# Mutations in a minibinder against SdiA

The target was the DNA-binding transcriptional activator SdiA from Enterobacteriaceae.

Target sequence: MQDTDFFSWRRTMLLRFQRMEAAEEVYHEIELQAQQLEYDYYSLCVRHPVPFTRPKVAFYTNYPEAWVSYYQAKNFLAIDPVLNPENFSQGHLMWNDDLFSEAQPLWEAARAHGLRRGVTQYLMLPNRGAGLFVLFPLQHARNTHS

Starting binder: MSEERIREVGEALALMFFGEDIDDVDVEVEDDDGDDPVVVVRSKKTGRVVRERVKNLYVFDEN

Modelled complex:
């Protein structure tokens, strides 16, 4: 297994995503890459605020159902810094105490559900130009914390 | 599988793959394995089809 630098993988995949013509190509590619890189969990979150429809956030994920249910029950969507549009220009975010400083209940709950390390990568999908982000646990922590 | 969950998955697929709301798609269920059904969403506008397993998708409302 390659000791792949996440940032090198990210650069290659971002170039590949830019060439894809359909959103489903990106979604299926992310799942394949997560499997190849042996990440425990991934989540692709899409926010598509079409002006004539209800604003909604969709998640394509292999997170445990218990975590997703808890996240929903606590309304963490409202405080999740990963979904804050002000952060989209950073390209990616490492999950750490500073990122979640204004969302401590979310951070504590995520760690309690085994989501102790992670990274968010922002993507542009070909479909409607919507901003996207992808969450991956760092692979090197998998064997110790999974 | 509950009907609410199936509708949630259909809504997520319409949004993520087509950028469309639930009213613009047809949603069907295929149960290949019995425990993890597949939802099939078809766009009324384009005729495109997407299929995904129910357990992979969620939709949350933004406040």
């Amino acid at each position: 297994m390659q000791d792949t630098d996440f940032f090198s993988w990210r650069r290659t995949m971002l170039l590949r995503f830019q060439r894809m013509e359909a959103a489903e190509e990106v979604y299926h590619e992310i799942e394949l890459q997560a499997q190849q890189l042996e990440y425990d969990y991934y989540s692709l979150c899409v926010r598509h605020p079409v002006p004539f429809t209800r604003p909604k956030v969709a998640f394509y994920t292999n997170y445990p159902e218990a975590w997703v249910s808890y996240y929903q029950a606590k309304n963490f969507l409202a405080i999740d810094p990963v979904l804050n549009p002000e952060n989209f220009s950073q390209g990616h975010l490492m999950w750490n105490d500073d990122l979640f400083s204004e969302a401590q209940p979310l951070w504590e709950a995520a760690r309690a559900h085994g989501l102790r390390r992670g990274v968010t990568q922002y993507l542009m999908l070909p479909n409607r130009g919507a901003g996207l982000f992808v969450l991956f646990p760092l692979q090197h922590a998998r064997n110790t914390h999974s | 599988m509950s009907e609410e969950r199936i509708r949630e998955v259909g809504e997520a697929l319409a949004l993520m793959f087509f950028g469309e709301d639930i009213d613009d798609v047809d949603v069907e269920v295929e149960d290949d394995d019995g425990d993890d059904p597949v939802v099939v969403v078809r766009s009324k506008k384009t005729g495109r089809v997407v299929r995904e397993r129910v357990k992979n998708l969620y939709v949350f409302d933004e406040n």

None of these binders was made or tested; all structures and binding effects are computed predictions.

## Leu15 to Ile

Leu15, in the binder's first helix, rested against target His48. Mutating it to Ile improved predicted affinity, and this mutant became the incumbent. Ile15 kept that contact and also reached target Ala58, while binder Asp21 gained a hydrogen bond to target His48. The β-branched side chain probably fitted this surface better.

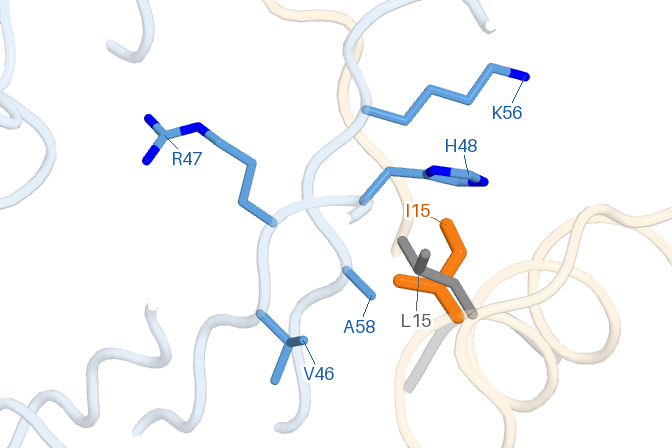
Leu15 to Ile, with the old side chain gray, the new one orange, and target residues including His48 and Ala58 blue. Only one of the repeated predictions is pictured each time, with dashes for its possible hydrogen bonds; the text counts only contacts that most of the models share.

## Glu8 to Arg and Arg53 to Pro

Neither Glu8 in the binder's helix nor Arg53 in its third strand had a consistent target contact. Together, the mutations were predicted to benefit binding, and both were carried forward. Pro53 made no steady contact either, and Arg8 sat near target Lys56, a like charge. Elsewhere, binder Met16 gained packing against target Phe59, while binder Phe17 gained packing against target Tyr60 and a backbone hydrogen bond to target Arg128. The benefit may have come from a better-seated helix, but neither mutation could be credited alone.

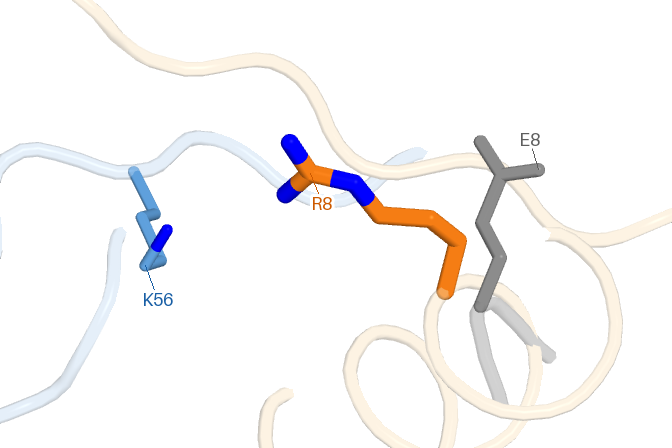
Glu8 to Arg beside target Lys56.

## Phe18 to Leu and Glu20 to Asn

Binder Phe18, in the helix, made a backbone hydrogen bond to target Arg128, and Glu20 in the following loop grazed target Pro49. The double mutant was predicted to stick far less tightly than the incumbent. Leu18 only brushed target Arg128, and Asn20 only brushed target His48. Binder Asp21 lost its packing against target His48 and its salt bridge to target Arg54, suggesting that the helix end and loop had been disturbed.

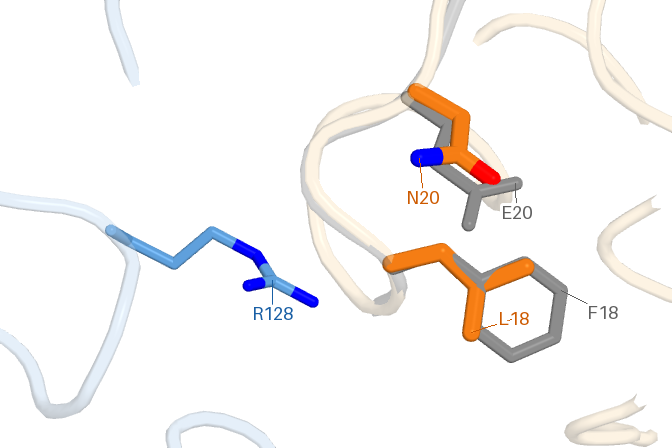
Phe18 to Leu and Glu20 to Asn, with target Arg128.

## Met16 to Phe and Asp61 to Lys

Binder Met16 reached from the helix to target Tyr27, Leu44, Val46, Ala58, Phe59 and Tyr60, while Asp61, in the binder's fourth strand, formed a salt bridge with target Lys56. The mutations greatly weakened predicted affinity. No reliable bound arrangement emerged. A rigid ring at position 16 and a positive charge facing target Lys56 were both plausible causes.

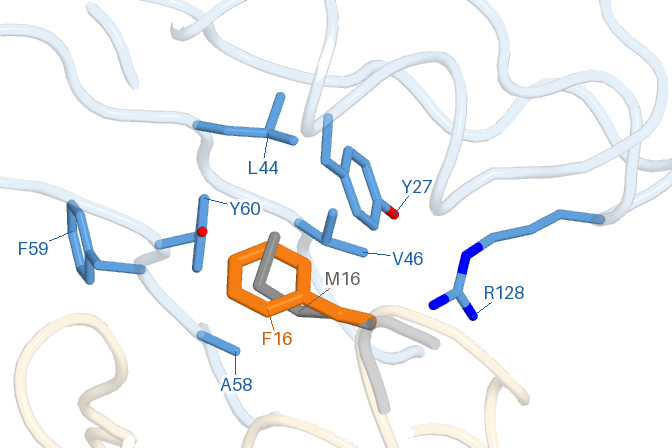
Met16 to Phe among target residues including Tyr27, Leu44, Val46 and Tyr60.

## Glu52 to Asp

Glu52, in the binder's third strand, hydrogen-bonded to target His28 and Tyr60. Applied to the incumbent, Asp was predicted to be highly detrimental to binding. Asp52 instead bonded to and lay against target Tyr27, which lost its packing and backbone hydrogen bond with binder Met16. Since the charge was unchanged, the longer reach of Glu appeared to matter.

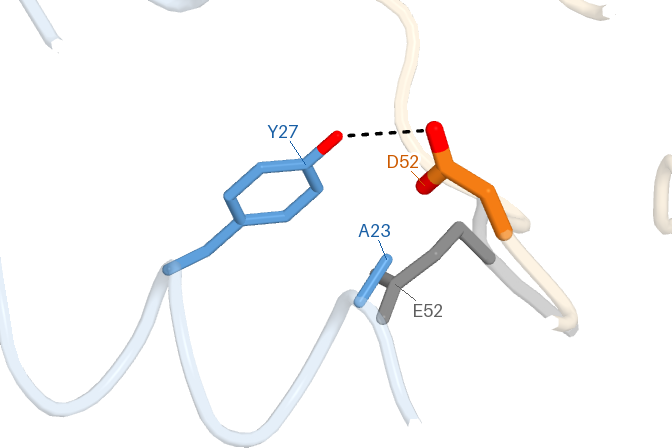
Glu52 to Asp near target Ala23 and Tyr27, with the old binder laid onto the new pose.

## Glu62 to Phe

Glu62, in the binder's terminal loop, formed a salt bridge with target Arg47, bonded backbone to backbone with target Pro55, and touched target Pro55, Val57 and Leu77. With Phe, the binder was expected to hold on much less tightly. The backbone bond and local packing survived, but the salt bridge vanished, and binder Met16 and Phe17 lost some packing. Hydrophobic bulk apparently could not replace the charge pair.

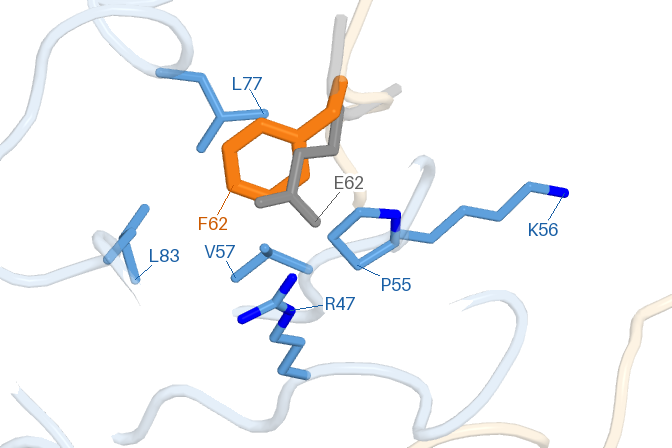
Glu62 to Phe, with target residues including Arg47, Pro55, Val57 and Leu77.

## Phe18 to Met and Glu52 to Asp

Binder Phe18 had a backbone hydrogen bond to target Arg128, and binder Glu52 bonded to target His28 and Tyr60. Replacing both sharply lowered computed affinity. Met18 scarcely reached target Arg128, and Asp52 again engaged target Tyr27 at the expense of binder Met16. The resemblance to the single Asp52 mutant suggested that this mutation was enough to explain the loss.

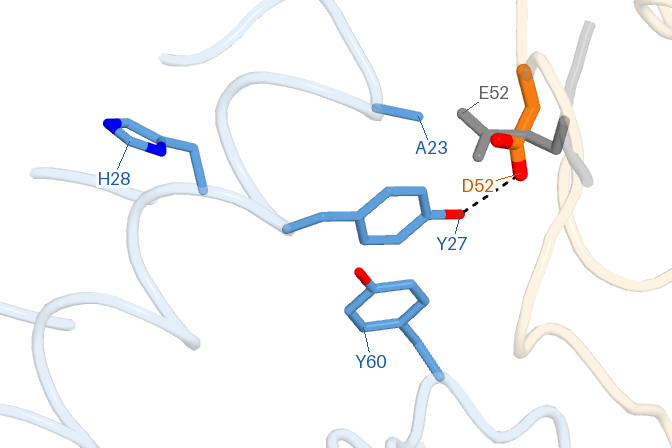
Glu52 to Asp, with target Ala23, Tyr27, His28 and Tyr60.

## Phe18 to Tyr and Leu57 to Gln

This mutant changed binder Phe18, with its backbone bond to target Arg128, and Leu57, which leaned from the binder's fourth strand onto target Tyr60. The pair was predicted to be very harmful to binding. The binder could not be placed with confidence. Polar Gln may have removed useful hydrophobic packing, although its effect could not be separated from that of Tyr18.

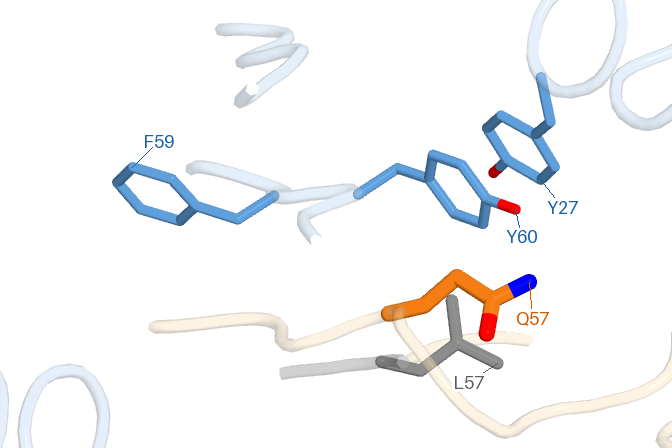
Leu57 to Gln near target Tyr27, Phe59 and Tyr60.

## Met16 to Phe

Binder Met16 filled the hydrophobic patch around target Leu44, Val46 and Tyr60, with backbone hydrogen bonds to target Tyr27 and Arg128. On its own, Phe made the modelled binder stick far less tightly. Phe16 retained all the same partners, but binder Phe17 lost target Tyr60, binder Phe18 lost its bond to target Arg128, and binder Asp21 lost packing against target His48. Accommodating the ring probably displaced its neighbours.

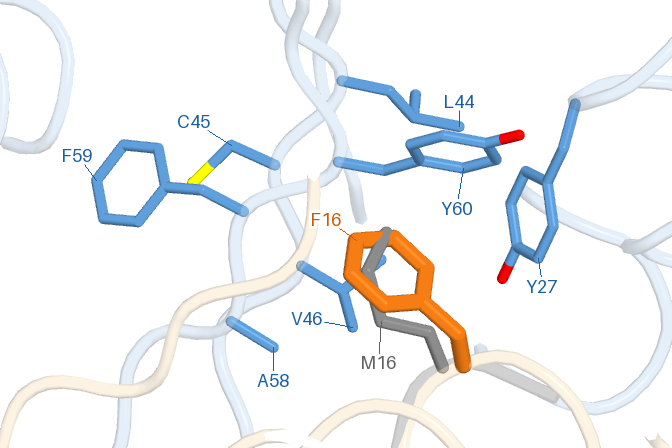
Met16 to Phe against target residues including Tyr27, Leu44, Ala58 and Tyr60.

## Val59 to Asp

Val59, in the binder's fourth strand, lay against target Lys56. Asp weakened predicted affinity by a wide margin. The binder shifted, leaving Asp59 in only glancing contact with target Val57, Ala58 and Gln72. Binder Glu11 lost its salt bridge to target Lys56, and binder Ile15 came off target His48. Despite the nearby positive charge, this position seemed to need a nonpolar side chain.

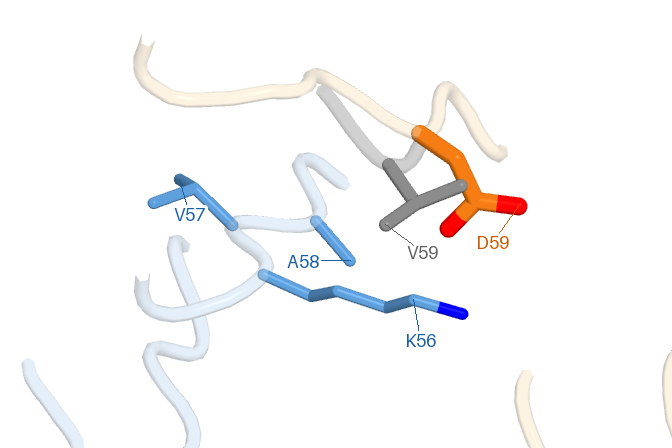
Val59 to Asp beside target Lys56, Val57 and Ala58.

## Arg48 to Tyr and Tyr58 to Phe

Arg48, in the binder's third strand, formed a salt bridge with target Glu24, close to the like charge of target Arg128. Binder Tyr58 paired its backbone with target Phe59 and touched target Thr61 and Val68. The mutations were predicted to be strongly detrimental to binding. No dependable model of the complex resulted. Losing the salt bridge was a plausible cause, but the missing Tyr58 hydroxyl could also have contributed.

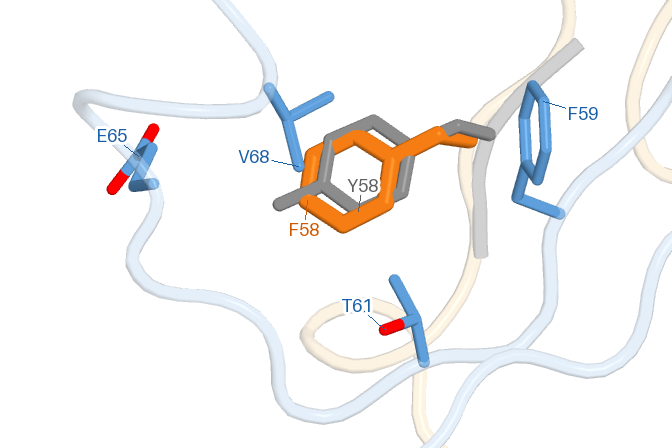
Tyr58 to Phe, with target Phe59, Thr61, Glu65 and Val68.

## Glu52 to Lys and Glu62 to Tyr

Binder Glu52 hydrogen-bonded to target His28 and Tyr60, and binder Glu62 paired with target Arg47 and the backbone of target Pro55. This mutant was predicted to stick less tightly. Lys52 found no steady partner, while Tyr62 kept only packing against target Pro55 and Leu77. The lost polar bonds probably mattered, though the contacts did not explain why the penalty was milder than for Asp52 or Phe62 alone.

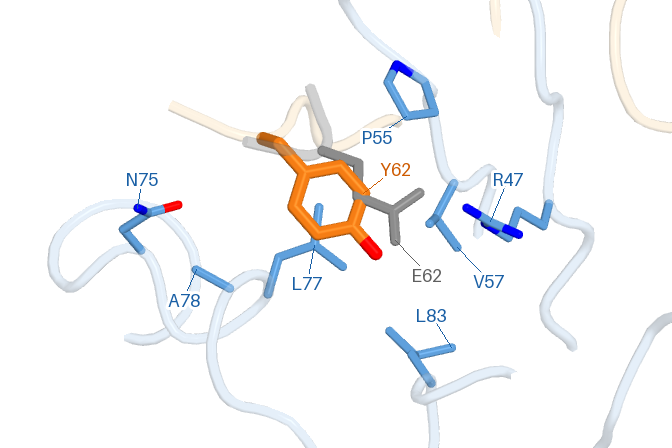
Glu62 to Tyr, with target residues including Arg47, Pro55 and Leu77.

## Leu57 to Trp

Binder Leu57 touched target Tyr60. Mutating it to Trp severely reduced predicted affinity. The binder's placement became uncertain, so no new contacts could be assigned. The large indole may have crowded either the interface or the binder's own fold.

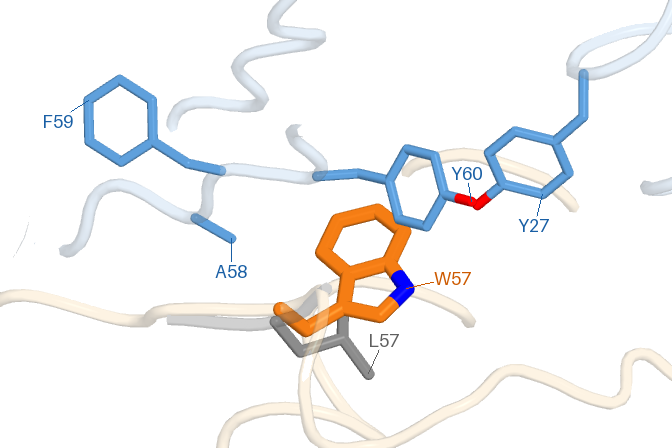
Leu57 to Trp near target Tyr27, Ala58, Phe59 and Tyr60.

## Ile15 to Leu

Binder Ile15 sat against target His48 and Ala58. Restoring the original Leu was predicted to be highly unfavorable for binding. Leu15 kept both partners, reached target Lys56 and made a backbone hydrogen bond to target Arg128. However, binder Phe17 and Phe18 lost their own bonds to that arginine, and Phe17 left target Tyr60. The added local contact seemed to come at the cost of the helix's overall fit.

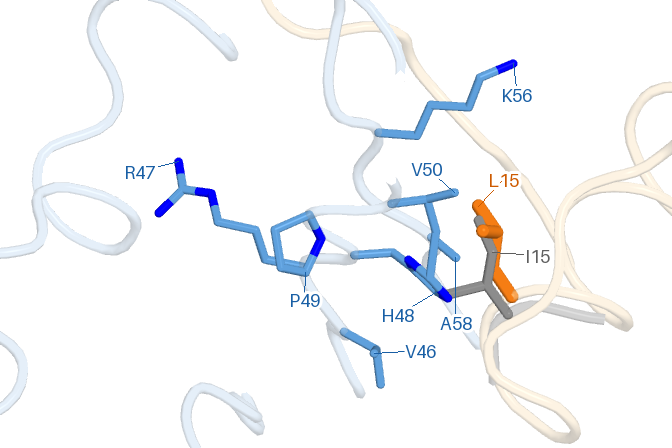
Ile15 to Leu, with target residues including His48, Lys56 and Ala58.

## Ala12 to Lys and Met16 to Phe

In the binder's helix, Ala12 just grazed target Ala58, and Met16 occupied the adjoining hydrophobic patch. The double mutant was expected to cling far less tightly. It yielded no trustworthy bound structure. Phe16 had already been damaging alone, so any further cost from placing Lys12 near target Lys56 remained unknown.

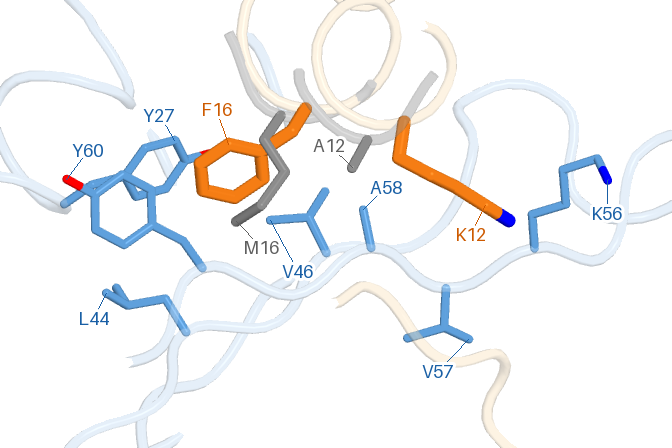
Ala12 to Lys and Met16 to Phe, laid onto the earlier design's pose, with target residues including Tyr27, Lys56, Ala58 and Tyr60.

## Val9 to Ala

Val9, in the binder's helix, had no persistent target contact. Ala improved predicted affinity, and the mutant became the incumbent. Ala9 made no steady contact either, but binder Ile15 gained packing against target Lys56, as did binder Glu52 against target Tyr60. Binder Leu57 left that tyrosine, and binder Asp21 lost its packing against target His48 and its salt bridge to target Arg54. The smaller side chain may have let the helix resettle, though these mixed changes offered no clear explanation.

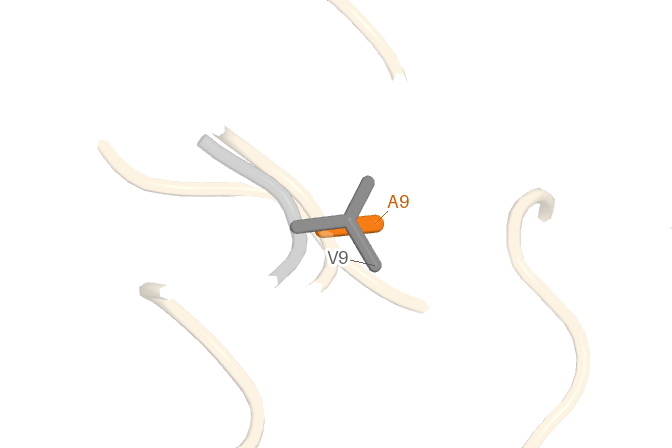
Val9 to Ala, with no target residue close enough to be drawn.

## The final design and what the predictions favored

The best design combined Glu8 to Arg, Val9 to Ala, Leu15 to Ile and Arg53 to Pro. Its predicted binding was far better than that of the starting binder, and its interface was modelled with confidence.

Final binder: MSEERIRRAGEALAIMFFGEDIDDVDVEVEDDDGDDPVVVVRSKKTGRVVREPVKNLYVFDEN

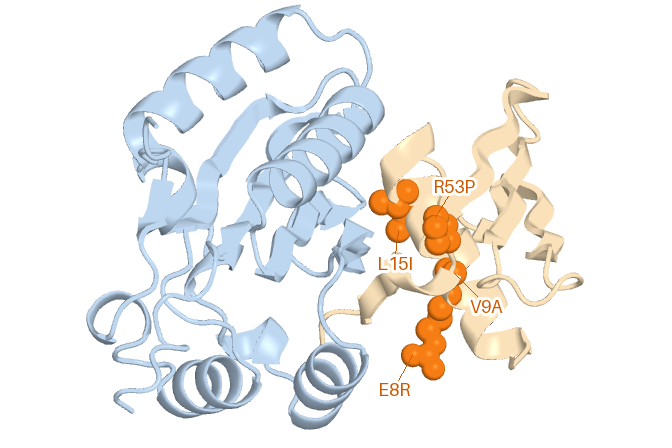
The final complex, with the target pale blue, the binder pale orange and the side chains that differ from the start as orange spheres.

The predictions favored a paired strand beside a closely fitted helix. Binder Asn56, Tyr58, Phe60 and Glu62 bonded backbone to backbone with target Thr61, Phe59, Val57 and Pro55, respectively. Binder Phe60, never mutated, also set its ring against target residues including Val68, Tyr71 and Leu77. On the binder's helix, the preferred side chains were β-branched Ile at 15, flexible Met at 16 for the hydrophobic patch, and small Ala at 9, away from the interface. Binder Phe17 added aromatic packing and, with Phe18, backbone bonds to target Arg128.

Around this core, the models favored long acidic side chains at binder positions 52, for target His28 and Tyr60, and 62, for target Arg47. They also retained salt bridges from binder Arg48 to target Glu24 and from binder Glu11 and Asp61 to target Lys56, though no single mutation tested these. The binder changes to avoid were Leu at 15, aromatic bulk at 16, 57 or 62, a shorter acid at 52 and a negative charge at 59.